The target was a GNAT family N-acetyltransferase.

Target sequence: MTWKVTPVDIDSQAAQGELRAYYAELVSRYFDRPATPESVDAAMADEPSGDLAPPTGLFLLAEYGGTVGGCVGVRLIERAGQLEPHLRRGTEALREPQVAELTRLFVRPECRGSGGGAALLAAAEEAARVLGVHLLRMDTRKDLVEARALYTRHGYTEVPAFNEEPYADHWFAKHLA

Starting minibinder sequence: MAGKSYEELYEFFKDNEEAFLEFLREDRGASDDISPEMLAMLMKVFAANPRKLEAFLEFLRRRR

The predicted pose of the binder on its target:
């Protein structure tokens, strides 16, 4: 049995279903109790996902055995808040650097342990590379130890903070070839 | 391509699908197995992003 990862419309029923599951897990872990529908609604409204669609991003779903079991978003960032050309650091003159953020990385609990996180990362990295992304970044909460381990195993390194997200505790990056 | 609507630019990519696939494979390192869903999404991103659109137009100019 293998994972199949494909892009989907962020507004589709399948994408919204995975986003709800993702926020239910985040809320449940934050408060150490089951999330309520109202708390998930509030979390989703506080962090809108509409930019995880062309032209600003992509949203990917992963299926395992024909069942949707996870997701990840790719958000394209013009210059991570910087305006200077990437040439400023002695990089090749003919490249236009692009940074992207991975967000909403999630594998449903019943699907864990079968390589879903790795499959989602691989698919997101390929999509980002094709879009011209040279640096892939993400942040994560301190209570999501499994995500930190996944990133480390897949070649991401911890870096200084690059944003001021209120719930971010760790920041990771990977150069794409 | 200045002055073109997003819909016109998206149609441009669809009309040039084979060249766009060549661009993705040769210039962007895409695998040979790009799904139709991924290809359509990539066209939408390129059509709506002036720097990405210009990268494809430059590829077309180089190939003649």
């Amino acid at each position: 049995m293998t994972w199949k990862v494909t892009p989907v419309d962020i507004d589709s029923q399948a994408a919204q279903g995975e986003l709800r599951a993702y926020y239910a897990e985040l809320v449940s872990r934050y408060f150490d109790r089951p999330a309520t529908p109202e708390s998930v609604d509030a979390a989703m409204a506080d962090e809108p996902s509409g930019d995880l669609a062309p032209p600003t991003g992509l949203f990917l779903l992963a299926e395992y055995g024909g069942t949707v079991g996870g997701c990840v978003g790719v958000r394209l960032i013009e210059r991570a808040g910087q305006l200077e050309p990437h040439l400023r650091r002695g990089t090749e003159a003919l490249r236009e650097p692009q940074v992207a953020e991975l967000t909403r990385l999630f594998v449903r609990p019943e699907c864990r342990g079968s390589g879903g996180g790795a499959a989602l990362l691989a698919a997101a990295e390929e999509a980002a590379r094709v879009l011209g992304v040279h640096l892939l970044r993400m942040d994560t909460r301190k209570d999501l130890v499994e995500a930190r381990a996944l990133y480390t195993r897949h070649g991401y390194t911890e870096v200084p903070a690059f944003n001021e997200e209120p719930y971010a505790d760790h920041w990771f990056a990977k150069h794409l070839a | 391509m200045a002055g073109k609507s997003y819909e016109e630019l998206y149609e441009f990519f669809k009309d040039n699908e084979e060249a766009f696939l060549e661009f993705l494979r040769e210039d962007r390192g895409a695998s040979d197995d790009i799904s139709p869903e991924m290809l359509a999404m990539l066209m939408k991103v390129f059509a709506a992003n002036p720097r990405k659109l210009e990268a494809f137009l430059e590829f077309l100019r180089r190939r003649r």

All structures and outcomes described here were computed from predicted models of the interface, not measured.

The first variant put K52->L in the binder, and was predicted to bind better than the starting design. In helix 3, the lysine had hydrogen-bonded to the backbone of target L131. Leucine gave up that bond and instead packed against target E96, P97 and L131, while binder R51 came to rest on target R95. I inferred that covering this patch with a nonpolar side chain was worth more than a hydrogen bond from a flexible lysine. This variant became the reference, the design on which further edits were made.

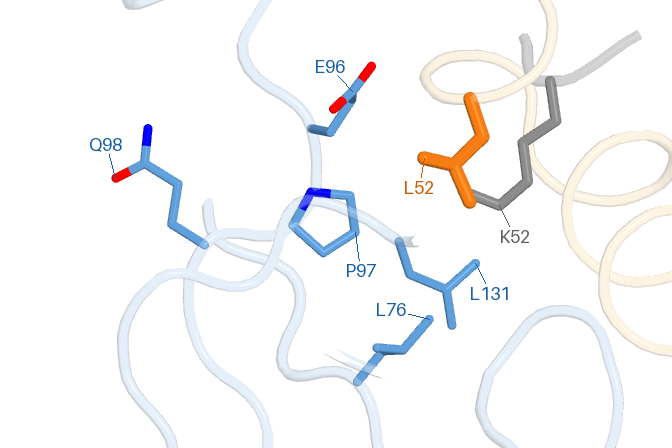
K52->L, with the old side chain in gray, the new one in orange, and target L76, E96, P97, Q98 and L131 in blue. Only one of the repeated predictions is pictured each time, with dashes for its possible hydrogen bonds; the text counts only contacts that most of the models share.

On the prediction, I'd call E37->N/L42->K a heavy loser against the reference. In helix 2, binder E37 had lain against target T6 and P7, and binder L42 against target V130 and L131. The variant could not be placed reliably on the target, so there were no new contacts to inspect. A charged lysine facing those hydrophobic residues seemed the likelier culprit, but the two edits were not separated.

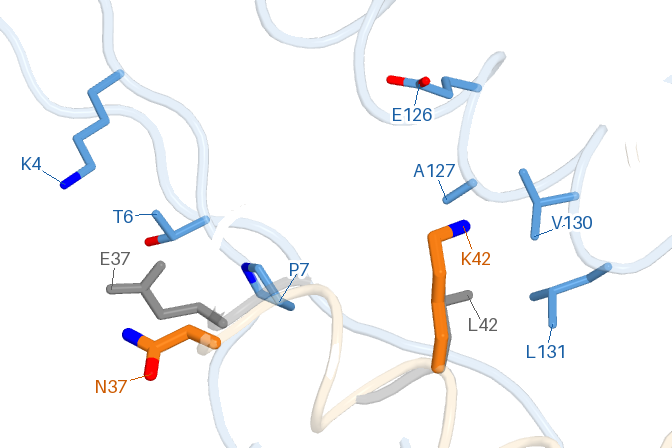
E37->N/L42->K laid onto the reference pose, near target T6, P7, V130 and L131.

The F23->S variant was expected to be far less able to bind than the reference, and it too lacked a dependable binding pose. Binder F23, in helix 1, had made no consistent contact with the target, so the interface offered no explanation. The ring may have helped hold the binder's own helices together, a job that a small polar serine would do poorly.

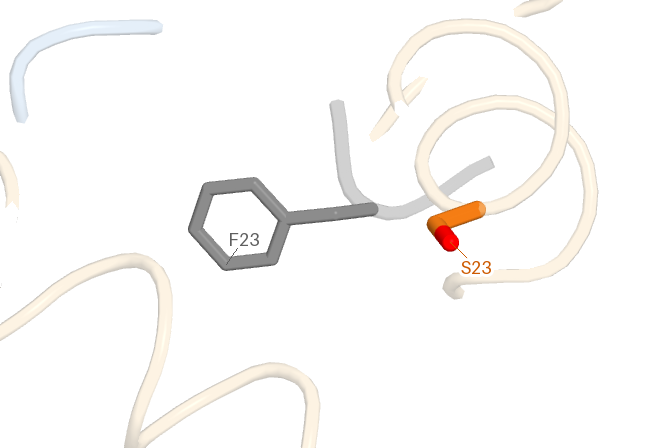
F23->S laid onto the reference pose, with no target residue near enough to be drawn.

The model suggested that E37->I hindered recognition of the target. The glutamate in helix 2 had touched target T6 and P7, whereas isoleucine kept only P7. A new backbone hydrogen bond from binder G29 to target R129 did not make up the difference. Perhaps a greasy, branched side chain suited this spot less well than a flexible polar one, and the reference kept E37.

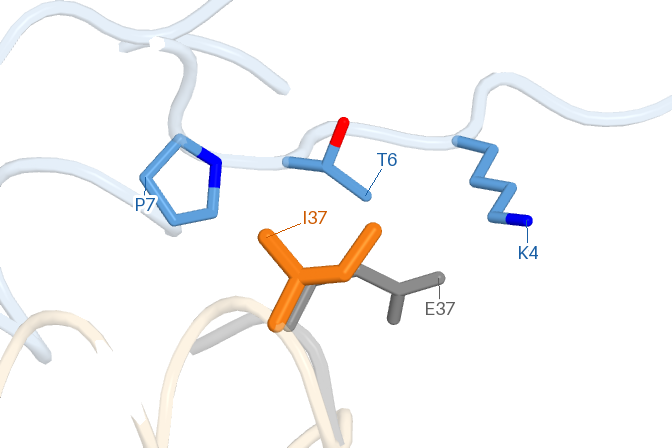
E37->I beside target K4, T6 and P7.

Against the target, R28->Y made for a much worse predicted binder. Binder R28, in helix 1, had formed a salt bridge with target E96, hydrogen-bonded to the backbone of target V130 and packed against that same valine. Tyrosine lay on target V130 and G132 but made neither polar interaction. Binder S31 also lost a hydrogen bond to target E126, and binder R51 came off target L94, which suggested that the ring had disturbed its surroundings.

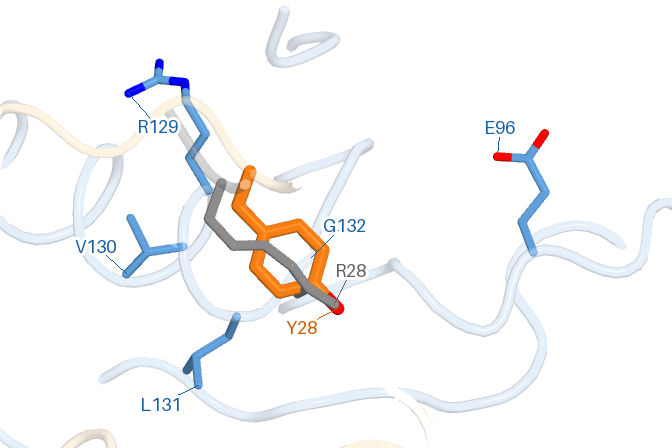
R28->Y with target E96, R129, V130, L131 and G132.

Against the reference, R28->N was predicted to leave binding about unchanged. Asparagine lost the salt bridge but preserved both the packing and the backbone hydrogen bond at target V130. Binder A30 also settled against V130, although binder R51 let go of target L94 and R95. The charge therefore looked dispensable, and the hydrogen bond seemed the more important thing that tyrosine had lacked. With no gain, the edit was not kept.

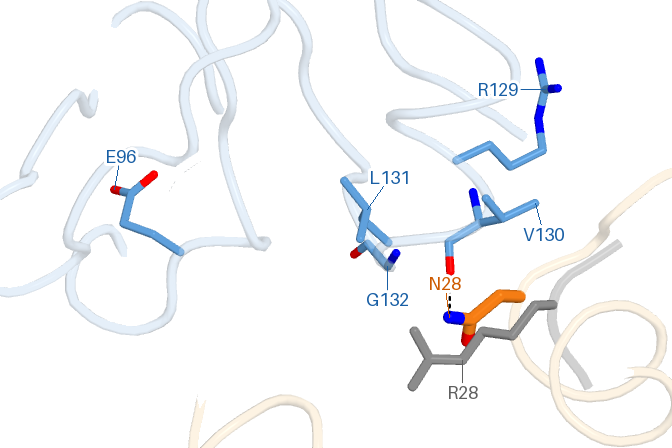
R28->N with target E96, R129, V130, L131 and G132.

R28->F in the binder gave a far poorer predicted binder than the reference. Phenylalanine reached target L94, V130 and G132, but its side chain had no donor for the V130 backbone, and binder R51 lost its contacts with target L94, R95 and E96. Both aromatic rings had now fared badly where asparagine was tolerated. That fitted a need for the hydrogen bond, a dislike of rigid bulk, or both.

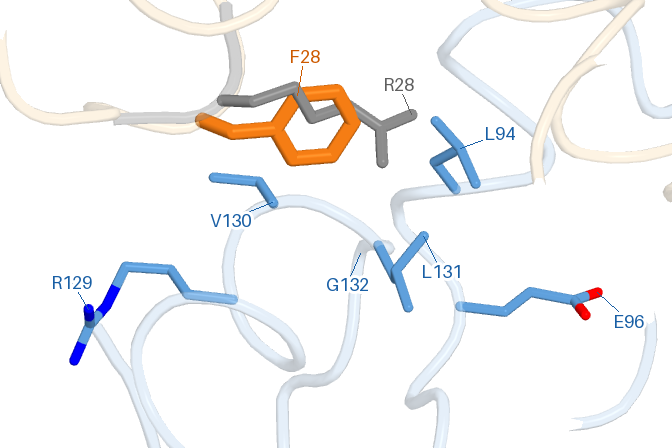
R28->F among target L94, E96, V130 and G132.

Going by the model, I'd call M38->V a loser by a wide margin. From helix 2, the methionine had spanned target P7 and A127. Valine touched only P7, and the other contacts were unchanged. The shorter side chain probably left hydrophobic surface uncovered, and valine's low preference for helices may have added to the cost.

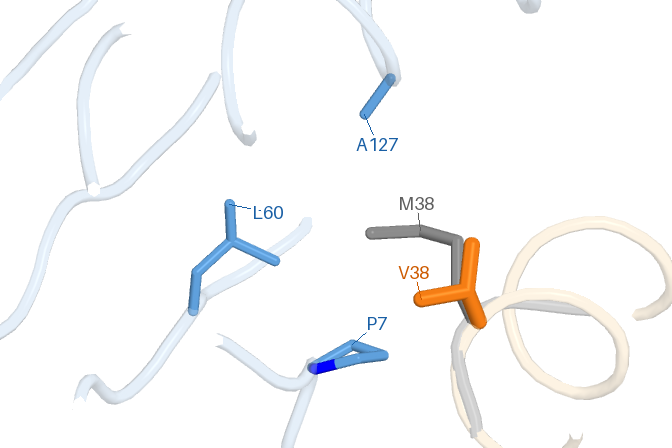
M38->V facing target P7, L60 and A127.

The L42->Y variant was expected to be better able to bind the target. Tyrosine held on to the leucine's contacts with target V130 and L131 and extended to A127. In exchange, binder M38 no longer touched target A127, and binder E37 slipped off target T6. The broad ring appeared to cover this nonpolar face of the target helix more fully, with no hydrogen bond to the target seen for its hydroxyl. The variant became the reference, now carrying Y42 and L52.

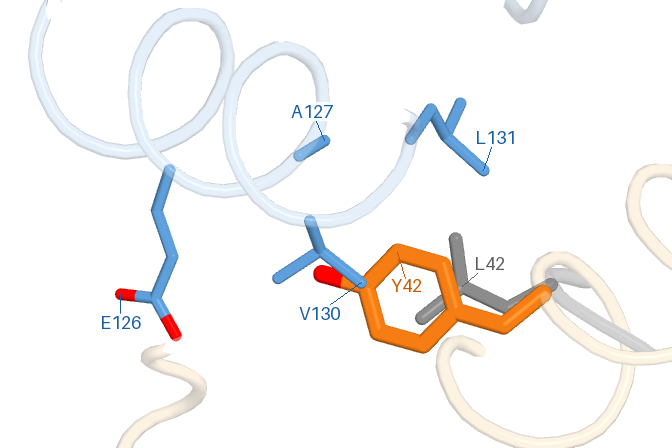
L42->Y against target E126, A127, V130 and L131.

The model suggested that N49->V made little difference to recognition of the target. In the loop between binder helices 2 and 3, the asparagine had only grazed target P97, and valine merely brushed target P55. Neither was much engaged in these models, which probably explained the indifference, and N49 stayed.

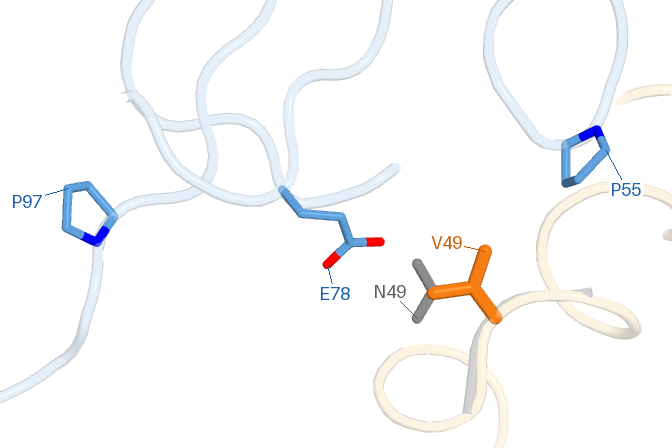
N49->V near target P55, E78 and P97.

S31->A/K44->Y made for a worse predicted binder than the reference. Binder S31, in the loop after helix 1, had hydrogen-bonded to target E126 through both its backbone and its hydroxyl, and alanine kept only the backbone bond. In helix 2, tyrosine rested on target P54 as the lysine had, while binder Y42 lost contact with target L131. The missing hydroxyl was a plausible cause, but so was a shift in packing from the added ring, and I could not assign the loss to either edit.

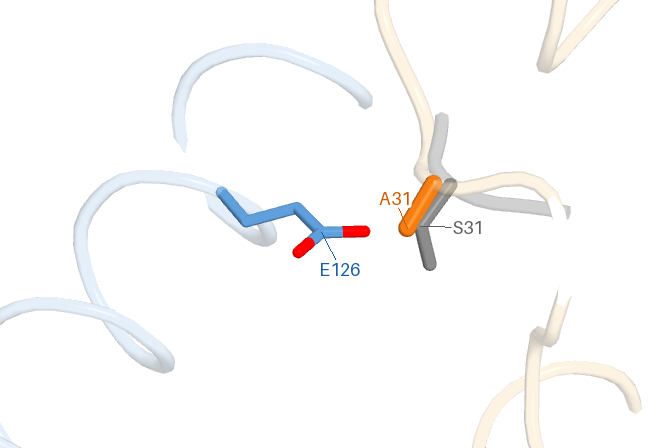
S31->A beside target E126.

Compared with the reference, D27->E was predicted to leave binding much as it was. Neither aspartate nor glutamate at this helix 1 position engaged the target in any lasting way. Lengthening the side chain while keeping its charge presumably changed little that the target could sense, and the edit was not carried forward.

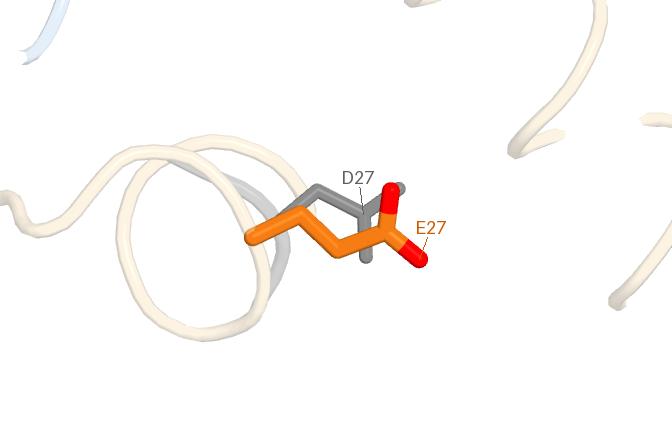
D27->E, with no target residue near enough to be drawn.

With L9->K/M38->F, the binder was predicted to outperform the reference. Phenylalanine kept the methionine's contact with target P7 and added one with L60, a hydrophobic residue on a target strand. Binder position 9, in helix 1, had no persistent target contact as either leucine or lysine. Fuller packing at position 38 would fit the poor showing of the smaller valine there, but the edits came together, and K9 could have contributed through the binder's own fold or charge. Both entered the new reference.

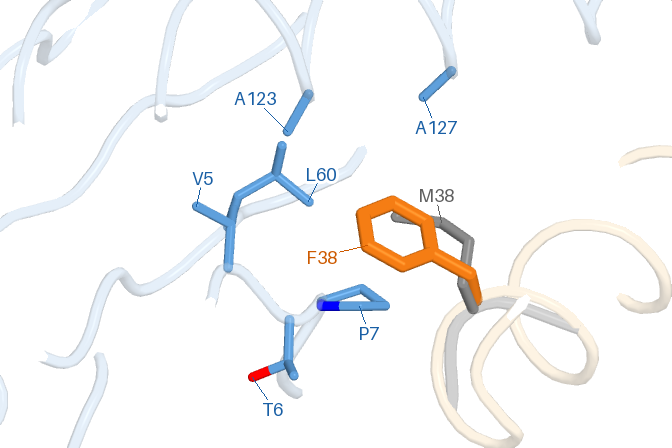
M38->F among target V5, P7, L60, A123 and A127.

From the prediction, I'd call Y42->L a severe loser for binding the target. The tyrosine had covered target A127, V130 and L131, and with leucine restored no trustworthy pose emerged. This supported the value of the ring, although leucine had been workable in the earlier designs with L9 and M38. One reading was that, with binder F38 packing on target P7 and L60, the design now relied on Y42 to cover target A127.

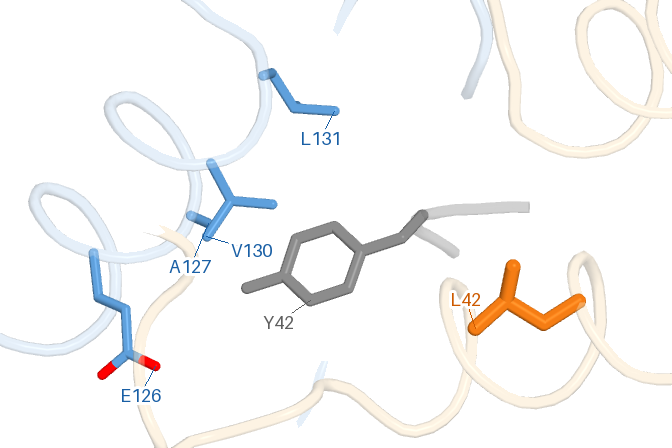
Y42->L laid onto the reference pose, with target E126, A127, V130 and L131.

The A48->G variant was expected to be about as able to bind as the reference. At the end of helix 2, the alanine had sat against target P55, which glycine only skimmed. That small contact apparently contributed little, and the reference retained A48.

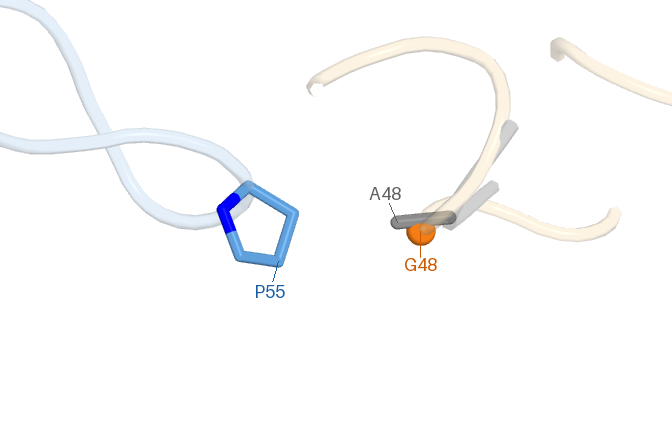
A48->G beside target P55.

The model suggested that E37->Y/L52->V impaired recognition of the target. Tyrosine touched target P7 just as the glutamate had, finding no new partner for its bulk. Valine, shorter than leucine, lost the helix 3 contacts with target E96 and P97. That loss of reach seemed the simplest explanation, though replacing binder E37 with isoleucine had also hurt, so either edit could have contributed. Neither was kept.

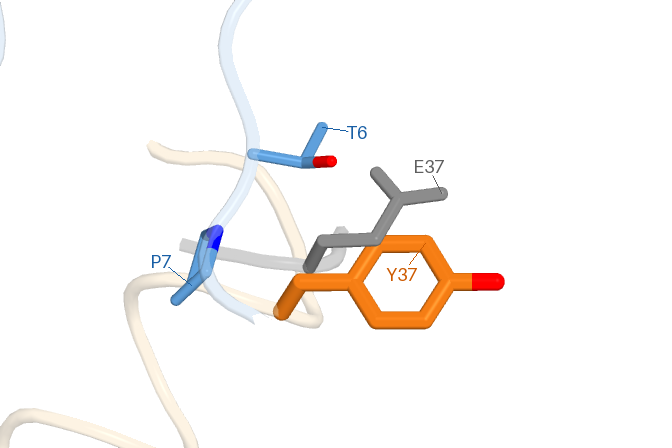
E37->Y beside target T6 and P7.

The best design overall carried L9->K/M38->F/L42->Y/K52->L. It was predicted to bind far better than the starting design, and its interface was modelled with confidence.

Final sequence: MAGKSYEEKYEFFKDNEEAFLEFLREDRGASDDISPEFLAMYMKVFAANPRLLEAFLEFLRRRR

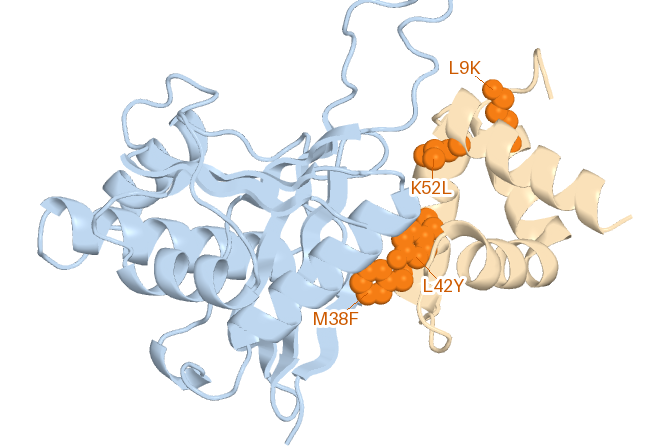
The whole final complex, with the target in pale blue, the binder in pale orange, and side chains that differ from the start as orange spheres.

For this target, the predictions favored large hydrophobic side chains along binder helix 2. Tyrosine at position 42, across target A127, V130 and L131, had the clearest support, and phenylalanine at 38, on target P7 and L60, was part of a favorable pair. Binder M41, V45 and F46, which were never edited, extended this surface over target P7, P54, L58 and L131. In helix 3, the preference at 52 was for a nonpolar side chain long enough to reach target E96 and P97. Beside it in the final model, binder N49 and R51 hydrogen-bonded to the backbones of target R95 and L94, respectively.

Around that hydrophobic center, the predictions favored polar residues on the binder: a hydrogen-bond donor such as arginine or asparagine at 28 for the backbone of target V130, glutamate at 37 and, less certainly, serine at 31 for target E126. Binder positions 27, 48 and 49 tolerated the edits tried. The changes to avoid were aromatic rings at 28, isoleucine at 37, valine at 38 and perhaps at 52, a return to leucine or probably a charge at 42, and serine in place of F23, which appeared to matter even without a consistent contact with the target.